Sequence changes in a minibinder against a START-like domain

A tryptophan on a strand of the target, a START-like domain-containing protein, marks a hydrophobic patch bordered by acidic residues. The starting design is an 88-residue minibinder with three helices, the second of which lies across this patch.

Target sequence: MTKHKFVTEFPFKTSPKVLFNYINSAGGLQQWFANHVSIDSDQNYIFEWDETLHKATHVSRPGKSARFDFLDADEGNSLEFKLILGELDGSTYLRISDTSDNDDDDELQDLWEGLISDLKDIVGG

Starting binder sequence: DFAERLMERLKRFLKRLREIFKERVPGKDKPEVRKLRRWLFGALRRVRRIVRRLIEDAEENGIDERDVIRELFRIFRRALRRVLERLQ

A model of the two together, with the target as the first chain:
């Protein structure tokens, strides 16, 4: 079956440099995105949201993006966080690309809005 | 067709759960609420993966519908229990 790609964007008042720390590190992601995040000896990220571990490869473009491609039972799932500077309003935008088995865009938007609200509380908007 | 009907029932239930958590008074959420939000993100991804796998298996291998029901029921009960425990 084909995975479904969901894309959404959120504006932030903070700088891309500050925001990048929260999308491209285990400690940063653990503060808003997952209940536990670690990195194994092969530099793979291990996410825990719901008492189950999810391993992903990690590729980043410093200051620009972080991409995670999931392995094992989650194969075919991916997440990409991309920082975009809005020329018209000067805001930093976070583009989230979430590929998974979930094809309900309203559900995904609701879930991401909740998580991003937590991130905005941390970084000051 | 059976798996599709079951998936629609599950989608409706999970949508109702999301609506309940979405109707919060504006303000500061407690740490337990934030952890539950993350938990729900993962739980829904796991349920969706398993439902999708079961549909694929049923189409390819003629999986017994009772096995599909049992597996989904276990996942559903576990997800609900986790949500209820976090709300206490």
């Amino acid at each position: 079956m084909t995975k479904h790609k969901f894309v959404t964007e959120f504006p932030f008042k903070t700088s891309p440099k500050v925001l990048f720390n929260y999308i491209n590190s285990a400690g940063g992601l653990q503060q808003w995105f997952a209940n536990h995040v670690s990195i194994d000896s092969d530099q793979n990220y291990i996410f825990e949201w719901d008492e189950t571990l999810h391993k992903a490869t990690h590729v980043s473009r410093p200051g620009k993006s972080a991409r995670f491609d999931f392995l094992d039972a989650d194969e075919g799932n991916s997440l990409e966080f991309k920082l975009i500077l809005g020329e018209l309003d000067g805001s930093t935008y976070l583009r989230i690309s979430d590929t998974s088995d979930n094809d309900d865009d309203d559900e995904l938007q609701d879930l991401w809005e909740g998580l991003i609200s937590d991130l905005k509380d941390i970084v000051g908007g | 067709d059976f798996a599709e009907r079951l998936m629609e029932r599950l989608k409706r239930f999970l949508k109702r759960l999301r609506e309940i958590f979405k109707e919060r008074v504006p303000g500061k959420d407690k740490p337990e609420v934030r952890k539950l939000r993350r938990w729900l993100f993962g739980a829904l991804r796991r349920v969706r993966r398993i439902v999708r796998r079961l549909i694929e298996d049923a189409e390819e291998n003629g999986i017994d519908e009772r096995d599909v029901i049992r597996e989904l029921f276990r996942i559903f009960r576990r997800a609900l229990r986790r949500v209820l425990e976090r709300l206490q």

All structures are predicted, and each outcome comes from comparing computed interfaces rather than from measurement. Changes are made to the binder, and each trial is judged against the parent sequence, the best design up to that point.

Trial 1 makes R37V+R48K+R52F in helix 2. Binder Arg37 pairs with target Asp118, Arg48 with Asp103, Asp104 and Glu107, and Arg52 with Asp101. The variant is predicted to grip the target far less firmly than the parent sequence. It has no reliable pose, so lost charge pairing is only a plausible explanation.

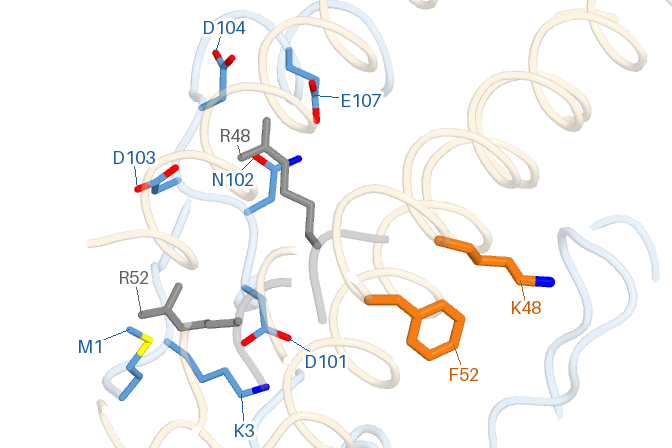
R48K+R52F laid onto the parent pose near target Met1, Asp101, Asp103, Asp104 and Glu107, with old side chains gray, new ones orange and target residues blue. These views use one predicted model apiece and draw its polar contacts as dashes; the description keeps to bonds found in a majority of the models.

Trial 2, W39G+R48W, replaces a tryptophan touching target Asp50 and Glu51, and the arginine facing the acidic loop around target Asp103. It is likely beneficial for binding and is carried forward. Binder Gly39 forms a backbone hydrogen bond with target Trp49, while the new tryptophan covers target Asp101, Asn102 and Asp104 and hydrogen-bonds to Glu107. Either a closer backbone approach or the broad ring could account for the gain.

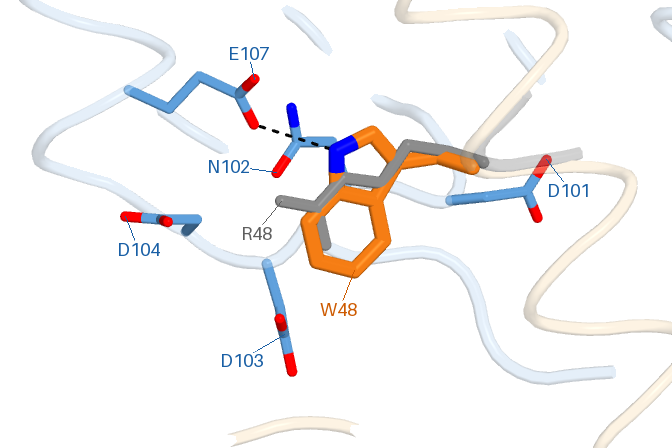
R48W beside target Asp101 to Asp104 and Glu107.

Trial 3 makes L14S+G42W+E56K. Binder Leu14 in helix 1 grazes target Glu107; in helix 2, Gly42 skims target Trp49 and Asp50, and Glu56 rests on target Met1. In the prediction the set appears highly beneficial to binding, and it is kept. Binder Trp42 nestles among target Phe33, Trp49, His54 and Phe70 and hydrogen-bonds to the Phe33 backbone. Binder Ser14 bonds to target Glu107, and Lys56 hardly reaches target Met1. Filling the aromatic pocket is an attractive explanation, although that change is not tested alone.

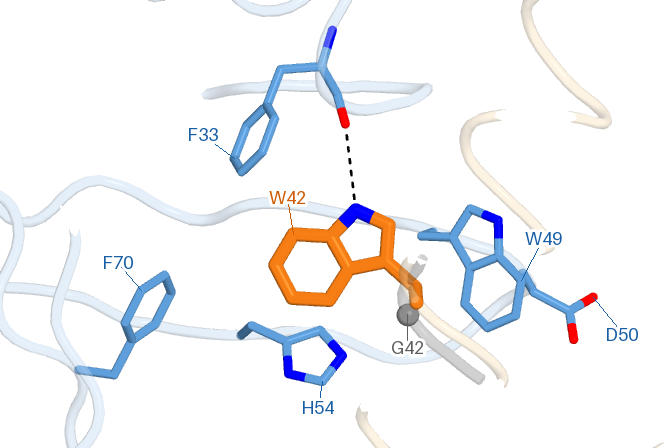
G42W among target Phe33, Trp49, Asp50, His54 and Phe70.

Consider R38K+A79S, trial 4. Binder Arg38 in helix 2 lies along target Trp32 to Ala34 and hydrogen-bonds to Asn35 and the Gln30 and Gln31 backbones; binder Ala79 in helix 3 has no stable contact. Predicted affinity is lowered. The lysine covers the same stretch but bonds to the backbones of target Gln30 and Ala34, and the serine stays unengaged. Either change could be responsible.

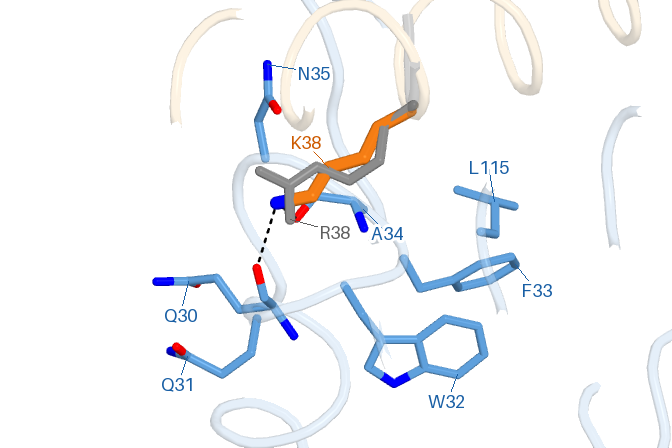
R38K against target Gln30 to Asn35.

Trial 5, E23R+R38K+D57E, combines the same arginine replacement with changes to noncontacting acidic residues in helices 1 and 2. It yields a binder expected to hold the target much less firmly. The lysine sits as before, and binder Arg46 loses a hydrogen bond to target Thr52, but the contacts do not explain so large a drop.

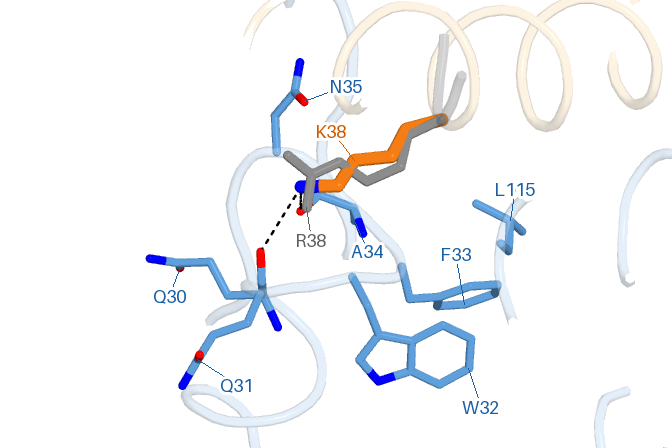
R38K with target Gln30 to Asn35 and Leu115.

Trial 6, R38K+R49S, also shortens a helix 2 arginine that leans on target Ala73. The pair is likely very detrimental to binding. The serine hydrogen-bonds to target Asp101, while binder Trp42 loses its packing against target Phe33 and Phe70, which suggests a poorer fit in the pocket.

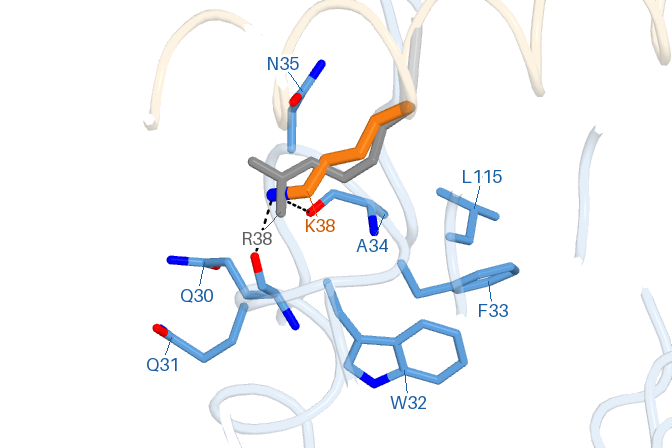
R38K near target Gln30, Trp32, Phe33, Ala34 and Asn35.

Trial 7, R38K+A43S+R49S, extends that pair to an alanine resting on target Trp49. As modelled, it appears strongly detrimental to binding. Binder Ser43 only brushes target Asp50, and binder Trp42 again loses packing against target Phe33, so a disturbed aromatic patch may be the common cause.

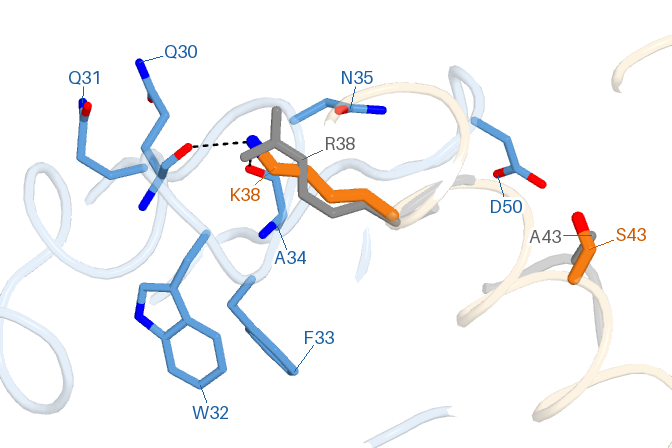
R38K+A43S with target Gln30 to Asn35 and Asp50.

Trial 8 is R38K+D64P+F73E, joining the arginine replacement to changes in a loop and helix 3 at positions without lasting target contact. Computed affinity is raised, and all three enter the parent sequence. The lysine sits much as in the previous two trials, while binder Arg82 gains a hydrogen bond to the target Asp50 backbone. Neither the proline nor the glutamate engages the target, so their effect may be indirect. The result with R38K evidently depends on the accompanying changes.

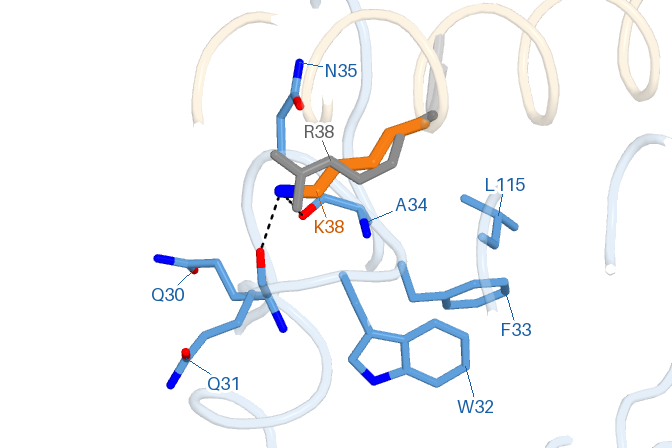
R38K alongside target Gln30 to Asn35 and Leu115.

Trial 9 makes R12A+L40F+A43S. Binder Arg12 has no regular partner, Leu40 touches target Leu111, and Ala43 touches target Trp49. The predicted grip is far weaker. The phenylalanine still meets target Leu111, but the serine leaves Trp49, and binder Trp42 loses target Phe47. Both trials containing A43S give up the same nonpolar contact, hinting that alanine suits this position better.

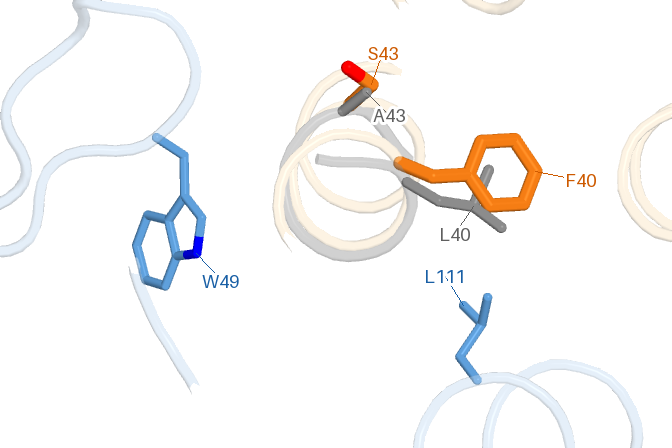
L40F+A43S with target Trp49 and Leu111.

Trial 10, K11H+S14N+R18Y, alters helix 1. Binder Lys11 pairs with target Asp103, Ser14 bonds to target Glu107, and Arg18 pairs with target Asp110. The set is likely highly detrimental to binding. The new residues still reach those partners, but both salt bridges disappear, suggesting that this acidic edge prefers positive charge.

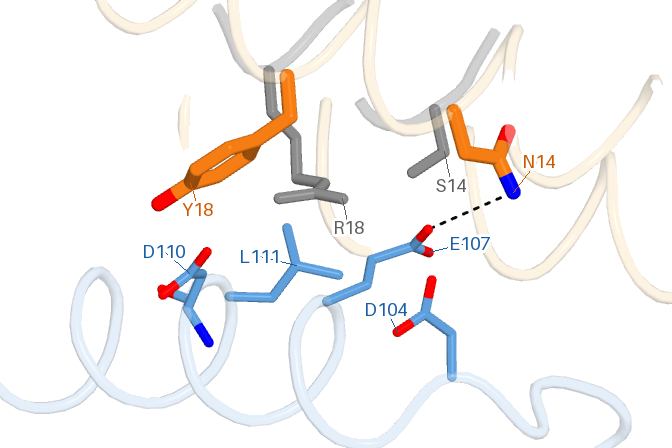
S14N+R18Y facing target Asp104, Glu107, Asp110 and Leu111.

Trial 11, S14H+R18Y+L44N, changes two of those positions and a helix 2 leucine lying against target Leu111. It appears very unfavorable for predicted binding. The histidine keeps a bond to target Glu107, and the asparagine bonds to target Asn102 and Glu107. These bonds probably cannot offset losing the salt bridge to target Asp110 and placing a polar group against Leu111.

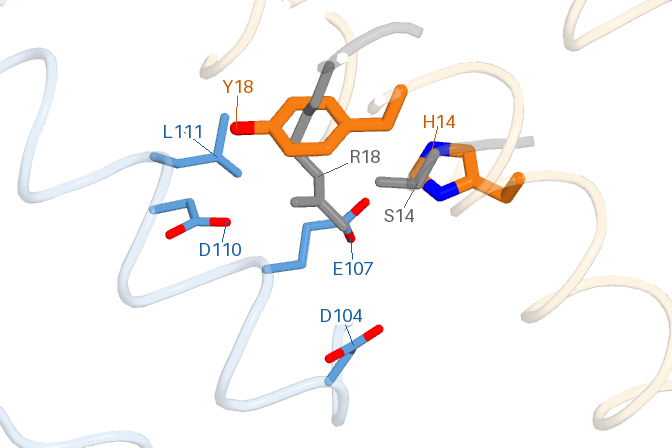
S14H+R18Y beside target Asp104, Glu107, Asp110 and Leu111.

Consider P31E+K35E+L44I, trial 12, all in helix 2. The proline has no persistent contact, the lysine grazes target Asn35 and Trp49, and the leucine meets target Leu111. Predicted affinity rises, and this becomes the parent sequence. Binder Glu35 hydrogen-bonds to target Asn35, binder Ile44 touches both target Glu107 and Leu111, and binder Glu31 remains free. Binder Asp29 also no longer sits near target Asp118 and Asp121, so reduced repulsion may contribute.

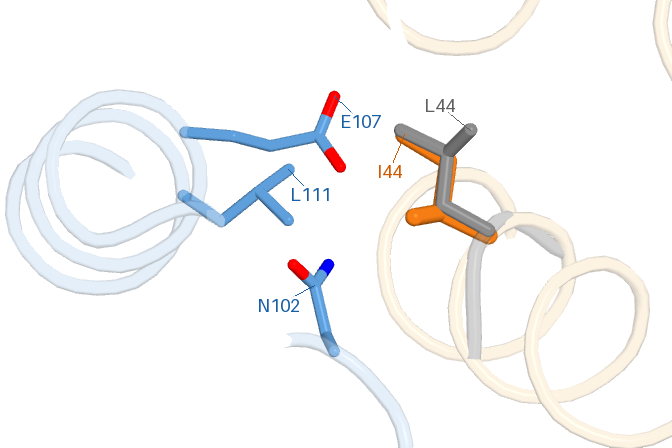
L44I with target Asn102, Glu107 and Leu111.

Trial 13 makes W48R+K56E+R86K. The tryptophan covers the target's acidic loop, the lysine skims target Met1, and the helix 3 arginine pairs with target Asp50. The variant is predicted to grip about as firmly, and the parent sequence stands. Binder Arg48 forms a salt bridge with target Glu107 and binder Lys86 retains the one with target Asp50, so charge pairing may compensate for the lost ring.

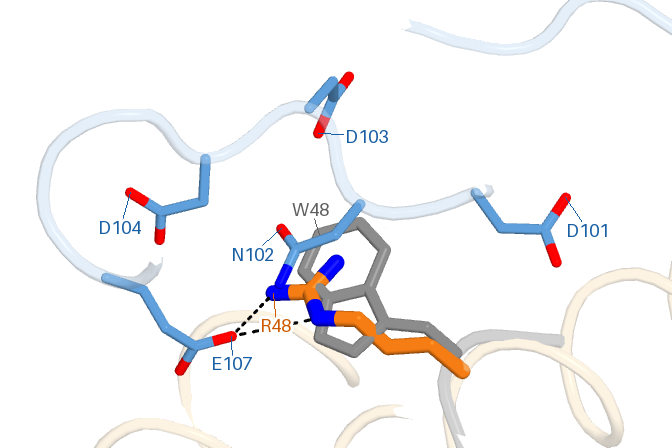
W48R against target Asp101 to Asp104 and Glu107.

Trial 14 makes R18H+L40Q+R82Y. Binder Arg18 pairs with target Glu107 and Asp110, Leu40 contacts target Leu111, and Arg82 pairs with target Asp50. The combination is likely detrimental to binding. The glutamine keeps its contact, but the histidine and tyrosine scarcely reach target Asp110 and Asp50, pointing to lost salt bridges as a cause.

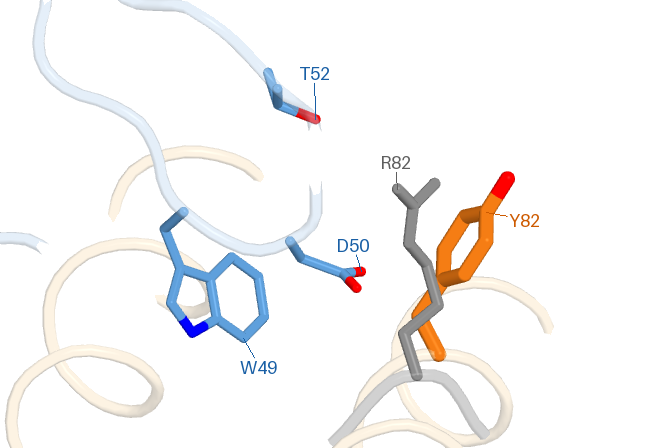
R82Y near target Trp49, Asp50 and Thr52.

Trial 15, E35Q+W48Y+R86K, changes the partners of target Asn35, the acidic loop and Asp50, respectively. It appears inconsequential for modelled binding and is not retained. The glutamine preserves the hydrogen bonds, the tyrosine covers target Asp101 and Asn102, and the lysine keeps the salt bridge. Similar chemistry seems sufficient here.

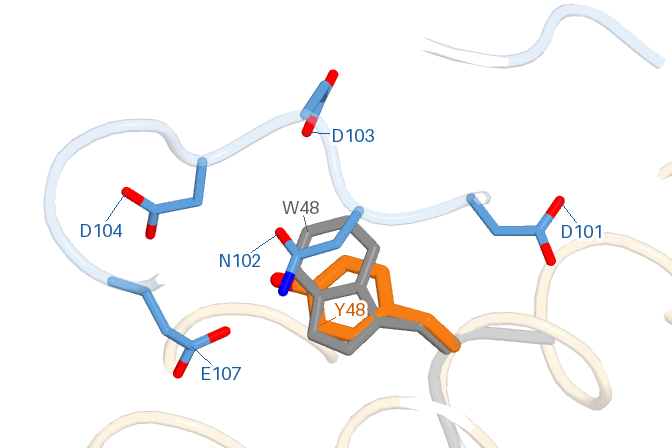
W48Y beside target Asp101 to Asp104 and Glu107.

Trial 16 is R37K+K38R+F41N. Binder Arg37 pairs with target Asp118, Lys38 lines target Trp32 to Asn35, and Phe41 sits among target Phe33, Trp112 and Leu115. Expected affinity is lowered. The exchanged basic residues keep most contacts, whereas the asparagine touches target Leu111 and Leu115 but misses Phe33 and Trp112. Lost aromatic packing is a likely cause, though binder Glu35 also releases target Asn35.

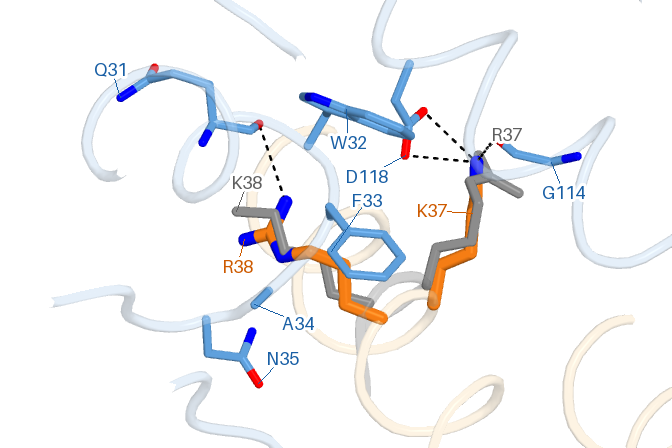
R37K+K38R with target Gln31 to Asn35, Gly114 and Asp118.

Trial 17, S14L+I44L+W48R, restores starting residues at three positions that each contact target Glu107. It yields a binder predicted to grip less firmly than the parent sequence. Binder Leu44 keeps the isoleucine's contacts and Arg48 pairs with target Glu107, but Leu14 cannot hydrogen-bond to it. Since W48R is tolerated in trial 13, the missing serine bond is a reasonable suspect.

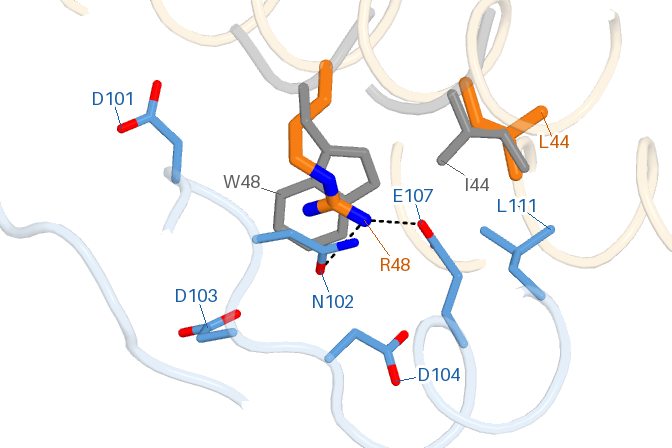
I44L+W48R near target Asp101 to Asp104, Glu107 and Leu111.

The best design is that of trial 12, predicted to bind far better than the start and with a confidently modelled interface. It carries L14S+P31E+K35E+R38K+W39G+G42W+L44I+R48W+E56K+D64P+F73E.

Final binder sequence: DFAERLMERLKRFSKRLREIFKERVPGKDKEEVRELRKGLFWAIRRVWRIVRRLIKDAEENGIPERDVIRELERIFRRALRRVLERLQ

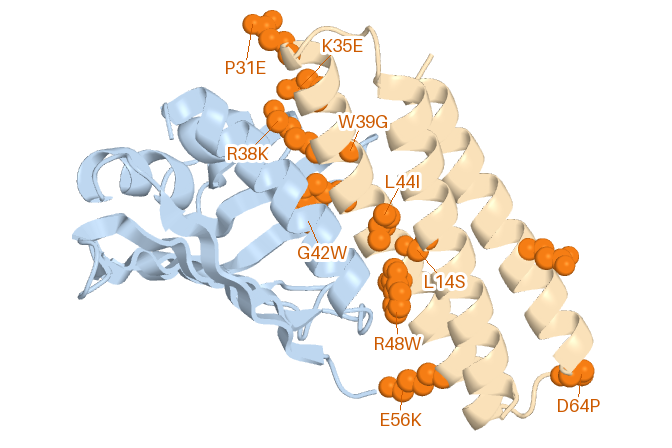
The whole final complex, with the target pale blue, the binder pale orange and side chains that differ from the start as orange spheres.

The predictions favor a binder whose helix 2 presents a nonpolar center: Trp42 in the aromatic pocket around target Phe33 and Trp49, Phe41 against target Trp112 and Leu115, Ala43 on target Trp49, and aliphatic residues at 40 and 44 over target Leu111. Around it they favor positive charge, with binder Lys11, Arg18, Arg37, Arg52 and Arg82 meeting the target's acidic rim, and hydrogen-bonding groups such as serine at binder position 14 and glutamate or glutamine at 35. Binder position 48 accepts tryptophan, tyrosine or arginine, and 86 either arginine or lysine. Because the changes come in groups, these assignments are inferences. The predictions disfavor combinations that put polar side chains at binder positions 40, 41, 43 or 44, or replace the arginines at 18, 37, 49, 52 or 82 with uncharged residues.